User: A nanobody covers a patch of helix, strand and loops on a Streptomyces CMP/dCMP-type deaminase domain-containing protein.

Target: MGILDVGGDQLPMISGPGGQSGLLKNLPGRIKANAEHVETHAAAFLRMNPGVRKAMLYIDYPTGACGACRSTLPDMLPEGAQLWVISPRKTEKFVGLPD

Starting nanobody: EVQLVESGGGVVQPGGSLRLSCAASGFTISDNYMYWYRQAAGIERELIASISTGGSTAYVDSVKGRFTISRDNSENTMYLQMNSLRAEDTGLYYCAKGKNRSYGYFYGADGYNYWGQGTLVTVSS

This is the structural model for those sequences.
Amino acid sequence: MGILDVGGDQLPMISGPGGQSGLLKNLPGRIKANAEHVETHAAAFLRMNPGVRKAMLYIDYPTGACGACRSTLPDMLPEGAQLWVISPRKTEKFVGLPD
Amino acid sequence: EVQLVESGGGVVQPGGSLRLSCAASGFTISDNYMYWYRQAAGIERELIASISTGGSTAYVDSVKGRFTISRDNSENTMYLQMNSLRAEDTGLYYCAKGKNRSYGYFYGADGYNYWGQGTLVTVSS
């Protein structure tokens, strides 16, 4: 479970296929291990909202982003987009790489 | 009162074209991110295209290069030009805006968006 904060607008993010499975399937950098994770949903949001350059993802997991998400978020995020993953114990920043 | 009314759907052969319209009232279309969704039978609505307040557009891969989202601010209307239509494009097409000021919500949480009634597109030989 997570909350995506975009300029003060808070949007719930729920792990799982959601209603956008086709969008998630074709997300650059997506792998099976994190295919339906909250971090992956946040990246999909940013891909389909091109004016959004920064977002904060608050998550419950005390150890931060999952290992698969740590390795793949730079590929999944739009180029130059910035995502902070904020957990109880740490904050991690990811920046999207060129496709 | 926010209202969205889709039109322009119909029956078309594979390879054909259609232009859908989304007439908006109760808000200014250029002040909002606007979205097109579609829904095939037995499937949840899926986002296919978006346009930002500044006019930047995004598309899912399955429609990229074939569909073009645009708007006419003087008519407060958004459009979806659909070219090279395929059978898999058959479905009910909706325009949407988020109930929050800025962004629509993707996850089948229909209460987060305003929706039109939909316009039916059938692609069959």

How do they meet?

Advisor: With each chain numbered sequentially, CDR1, CDR2 and the framework gather around target Met48, Asn49 and Pro50, while CDR3 reaches Leu11, Pro12 and Phe45. All structures and outcomes here are computed, with no measurement behind them. Each step mutates the template, the best nanobody so far.

User: What does p.Tyr35His do? This CDR1 tyrosine hydrogen-bonds to target Asn49.

Advisor: It is predicted to destabilize the complex greatly. No reliable pose emerges, but histidine may be too short to reach Asn49.

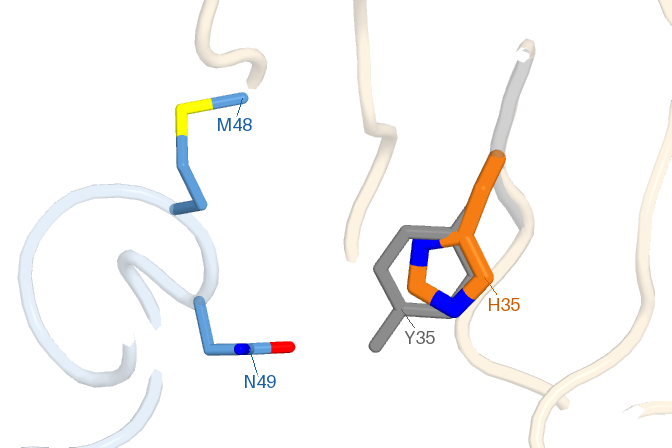
p.Tyr35His overlaid on the template pose, with the old side chain gray, the new orange, and target Met48 and Asn49 blue. Only one of the repeated predictions is pictured each time, with dashes for its possible hydrogen bonds; a bond that most other predictions lack is treated as absent in the text.

User: And p.Ala58Val, where CDR2 rests against target Met48 and Pro50?

Advisor: It underperforms in silico. Its placement is uncertain; a branched side chain possibly crowds this spot.

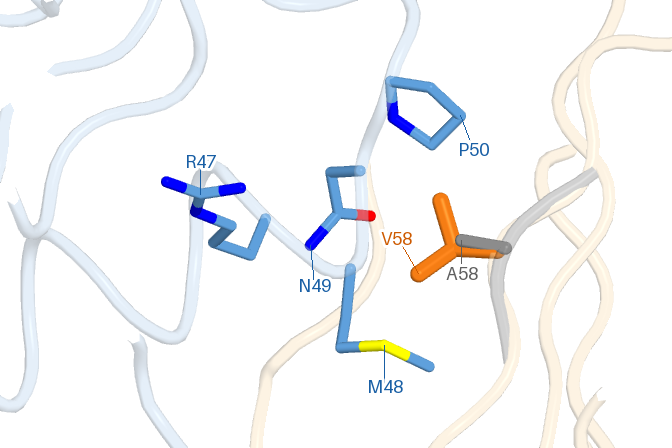
p.Ala58Val overlaid near target Met48 and Pro50.

User: CDR3's Tyr105 touches target Leu11 and Pro12, hydrogen-bonding to the latter's backbone. What about p.Tyr105Thr?

Advisor: The variant is predicted to bind far more weakly and has no dependable pose. Threonine probably cannot cover that nonpolar stretch of strand as a ring does.

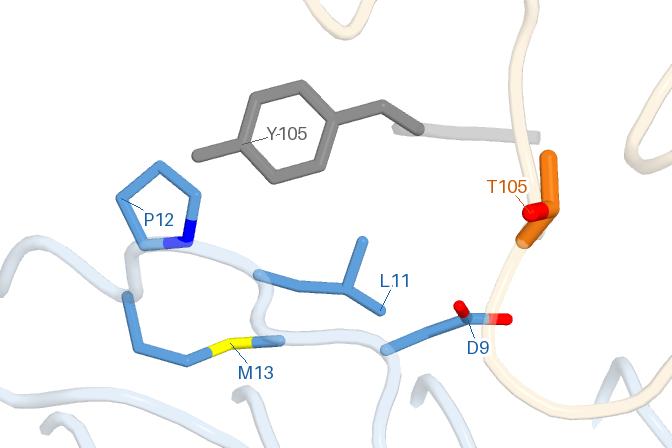
p.Tyr105Thr overlaid near target Leu11 and Pro12.

User: Next is p.Ala58Met + p.Tyr103Leu. The alanine meets target Met48 and Pro50, the CDR3 tyrosine Val6, Phe45 and Val52.

Advisor: The modelled interface deteriorates sharply, leaving no trustworthy arrangement. Crowding, lost aromatic packing or both could be responsible.

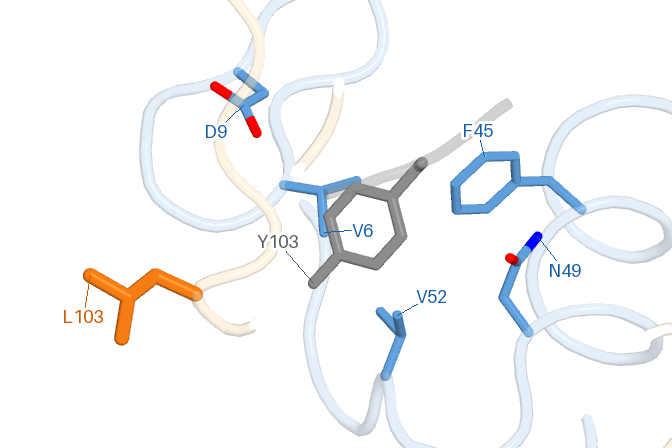
p.Tyr103Leu overlaid near target Val6, Phe45 and Val52.

User: How about p.Ala58Gly + p.Tyr107Phe, changing that same alanine and a CDR3 contact with target His41?

Advisor: This is expected to be a weaker binder, its pose unresolved. A methyl and a hydroxyl disappear together, so either might matter.

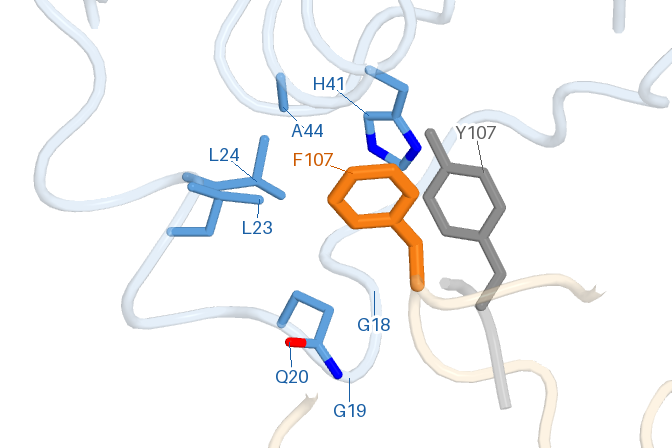
p.Tyr107Phe with target Gly18, Gln20 and His41.

User: And p.Gly104Val, at a CDR3 position that only grazes target Phe45?

Advisor: It outperforms the template in silico and replaces it. Valine still just brushes Phe45, while binder Tyr35 gains packing against target Asn49. The contacts explain little; valine may restrict the loop's flexibility.

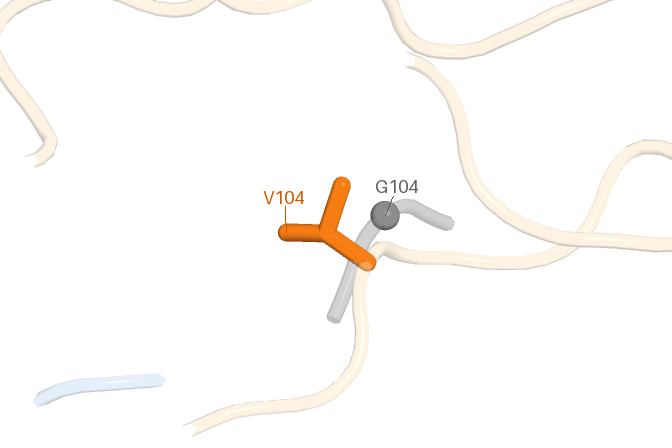
p.Gly104Val, with no target residue near enough to draw.

User: What of p.Arg101Ser + p.Ser102Arg in CDR3? Arg101 has no stable partner, and Ser102 skims target Asp9.

Advisor: The pair is predicted to bind more tightly and joins the template. Ser101 lightly touches target Asp9 and Leu11. Arg102 hydrogen-bonds to the backbones of target Val6 and Gly7, and engages Asp9 through packing, a salt bridge and a hydrogen bond from its own backbone. Binder Phe106 trades target Leu23 for Met13, and binder Ala109 gains Pro12. A long cation beside an acidic residue plausibly helps, though neither mutation is tested alone.

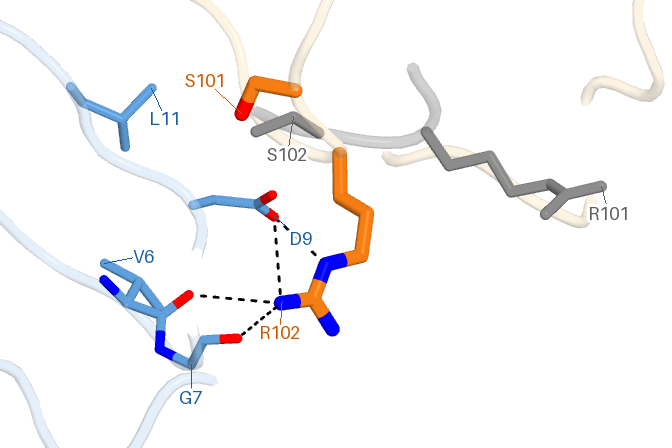
p.Arg101Ser + p.Ser102Arg with target Val6, Gly7, Asp9 and Leu11.

User: CDR3's Phe106 now nestles among target Met13, Gln20, Ala44 and Phe45. What follows from p.Phe106Leu?

Advisor: A much weaker binder is expected, with no convincing pose. Leucine is also hydrophobic, which suggests the ring's size and flatness matter.

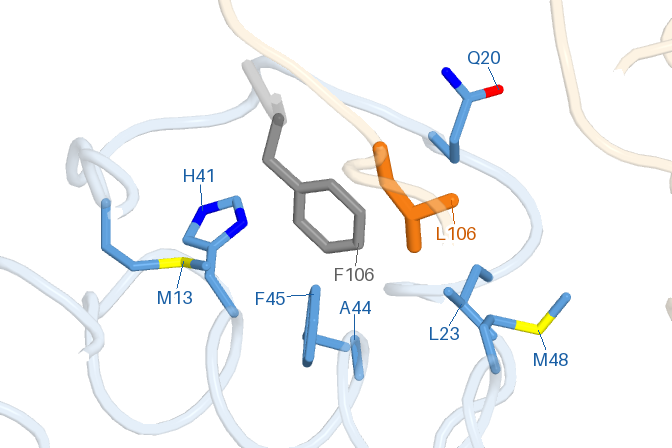
p.Phe106Leu with target Met13, Gln20, Ala44 and Phe45.

User: And p.Ser52Arg, where CDR2 hardly reaches target Pro50?

Advisor: It underperforms badly in silico. The geometry is undetermined, but there may be no room for a bulky, charged residue.

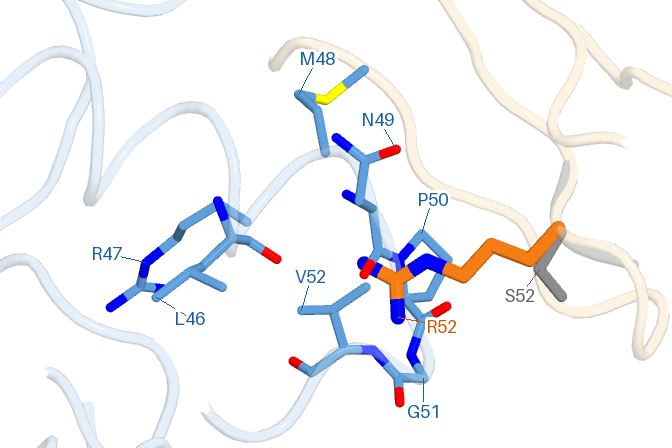
p.Ser52Arg overlaid near target Asn49, Pro50 and Gly51.

User: What does p.Phe106Asn do in the pocket between target Met13 and Phe45?

Advisor: The modelled interface deteriorates severely. Asn106 makes no lasting contact, and binder Tyr35, Tyr107 and Ala109 lose their packing against target Asn49, Gly16 and Pro12, respectively. A small amide seems ill suited to this largely nonpolar site.

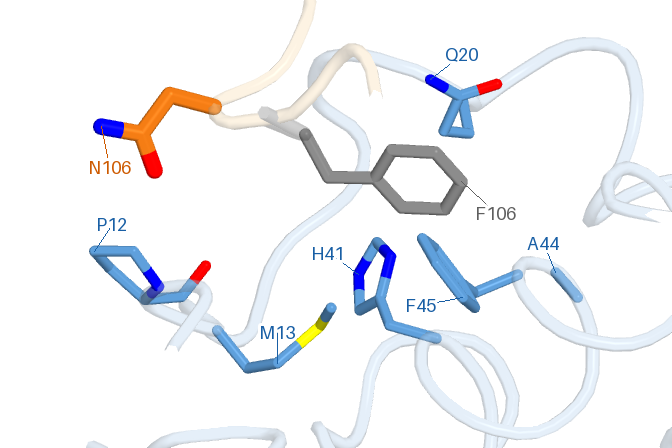
p.Phe106Asn with target Met13, Gln20 and Phe45.

User: Next comes p.Tyr33Thr + p.Thr57Phe. CDR1's Tyr33 lies against target Asn49 and Pro50, hydrogen-bonding to the proline's backbone; CDR2's Thr57 merely grazes Pro50.

Advisor: Together they are predicted to destabilize the complex strongly, and no clear pose results. Losing the tyrosine's contacts is a plausible cause, though the added phenylalanine could contribute.

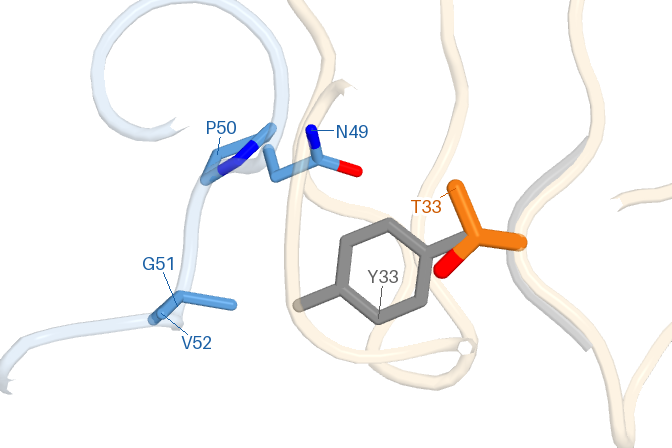
p.Tyr33Thr overlaid near target Asn49 and Pro50.

User: And p.Ala58Asp + p.Phe106Pro, at the contacts with target Met48 and Pro50 and with the Phe45 pocket?

Advisor: This variant is predicted to bind much more weakly and cannot be placed reliably. It may suffer from a charge against nonpolar neighbours, the missing ring, or proline's backbone constraint.

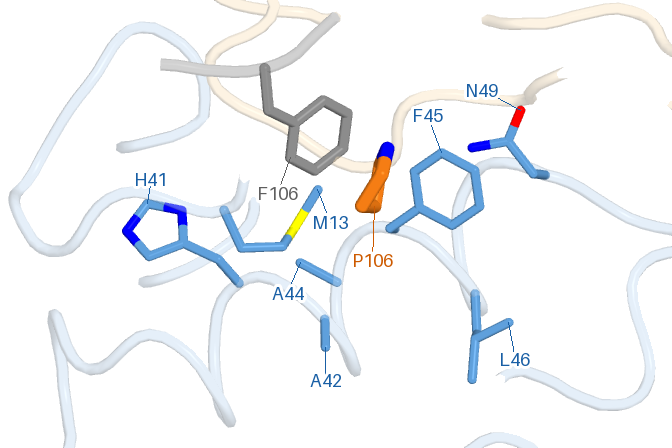
p.Phe106Pro overlaid near target Met13, Ala44 and Phe45.

User: What about p.Ser52Gly + p.Phe106Pro, changing the serine near target Pro50 and that same pocket residue?

Advisor: In silico it underperforms by a wide margin. Gly52 has no steady partner, and Pro106 keeps only target Gln20. Binder Tyr33 and Ser56 let go of Pro50, although binder Leu47 and Tyr103 pick up target Leu23 and Asn49, respectively. The vacated pocket probably matters, but glycine's share is unknown.

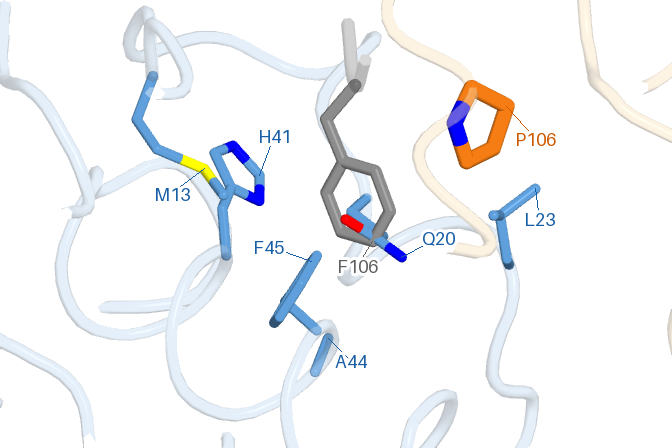
p.Phe106Pro with target Met13, Gln20 and Phe45.

User: How does p.Tyr33Met fare, replacing the ring beside target Asn49 and Pro50?

Advisor: It is expected to be a far weaker binder, without a settled pose. Flexible methionine presumably replaces neither the flat packing surface nor the hydrogen bond.

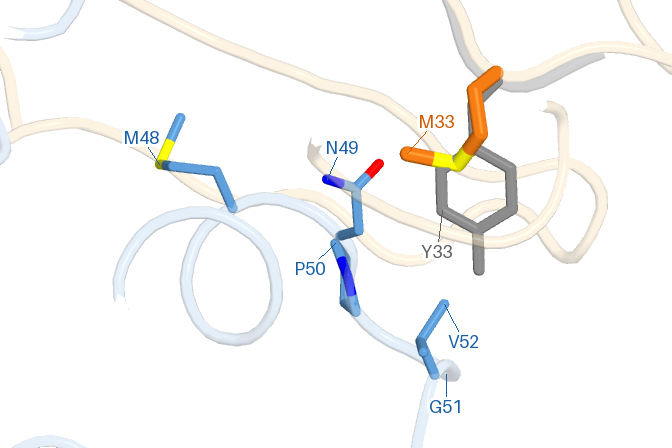
p.Tyr33Met overlaid near target Asn49 and Pro50.

User: And p.Tyr103Glu? This tyrosine currently touches target Val6, Asp9, Leu11, Phe45 and Val52.

Advisor: The mutation is predicted to destabilize the complex severely. No credible pose shows why, but glutamate would likely face hydrophobic neighbours and repulsion from Asp9.

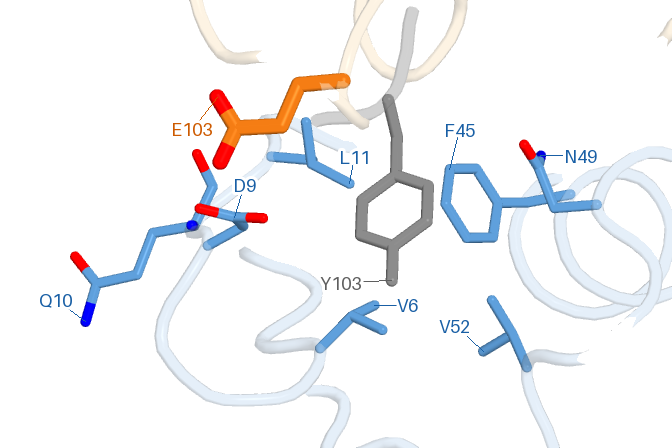
p.Tyr103Glu overlaid near target Val6, Asp9 and Phe45.

User: What happens with p.Ser101Asn, where serine brushes target Asp9 and Leu11?

Advisor: The modelled interface deteriorates. Asn101 packs against both, yet binder Phe106 swaps target Met13 for Leu23, and binder Tyr107 and Ala109 lose Gly16 and Pro12, respectively. Closer contact here may shift the rest of the loop.

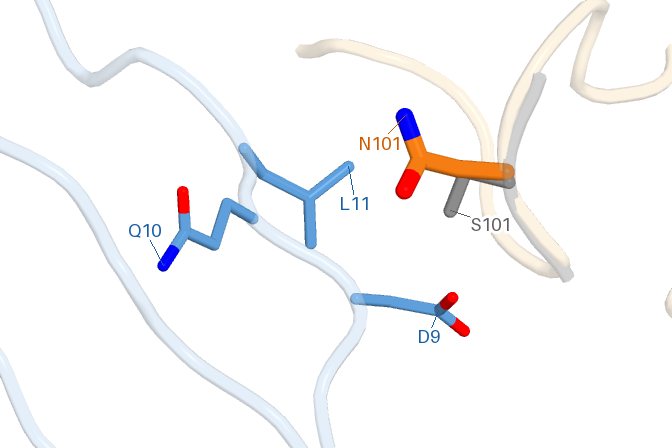
p.Ser101Asn with target Asp9, Gln10 and Leu11.

User: And p.Tyr105Phe + p.Tyr107Val? Tyr105 covers target Leu11 and Pro12; Tyr107 spans Ile14, Ser15, Gly16, Gly18 and His41.

Advisor: The pair underperforms heavily in silico, with its placement in doubt. Valine probably cannot span that loop, though Tyr105's lost hydroxyl may also count.

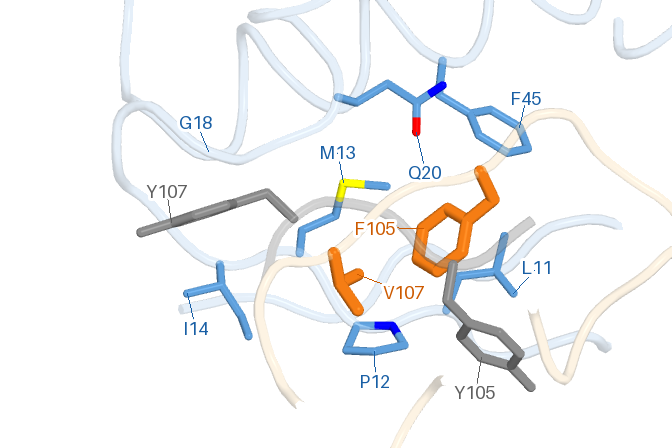
p.Tyr105Phe + p.Tyr107Val with target Leu11, Pro12, Ile14 and Gly18.

User: Which design comes out best?

Advisor: The one carrying p.Arg101Ser + p.Ser102Arg + p.Gly104Val. It far outperforms the start in silico, with moderate confidence in its predicted interface.

Final nanobody: EVQLVESGGGVVQPGGSLRLSCAASGFTISDNYMYWYRQAAGIERELIASISTGGSTAYVDSVKGRFTISRDNSENTMYLQMNSLRAEDTGLYYCAKGKNSRYVYFYGADGYNYWGQGTLVTVSS

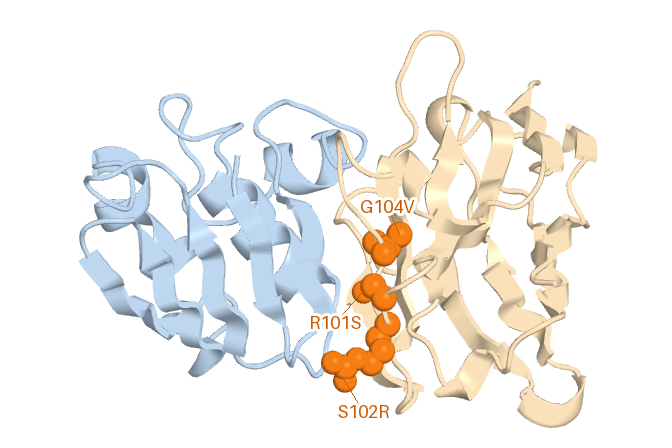
The final complex, target pale blue and nanobody pale orange, with p.Arg101Ser + p.Ser102Arg + p.Gly104Val as orange spheres.

User: So what does this target want from a binder?

Advisor: The predictions favor an aromatic CDR3: Tyr103 against target Val6 and Phe45, Tyr105 over Leu11 and Pro12, Phe106 between Met13 and Phe45, and Tyr107 along the Gly16 loop. In CDR1, they favor Tyr33 and Tyr35, which combine packing with hydrogen bonds around target Asn49 and Pro50. They also prefer binder Val104, and Arg102 facing target Asp9 with a small Ser101 alongside.

They argue against shrinking those rings, adding bulk at binder Ser52 or Ala58, and putting acidic or small polar side chains into the hydrophobic patch around target Phe45.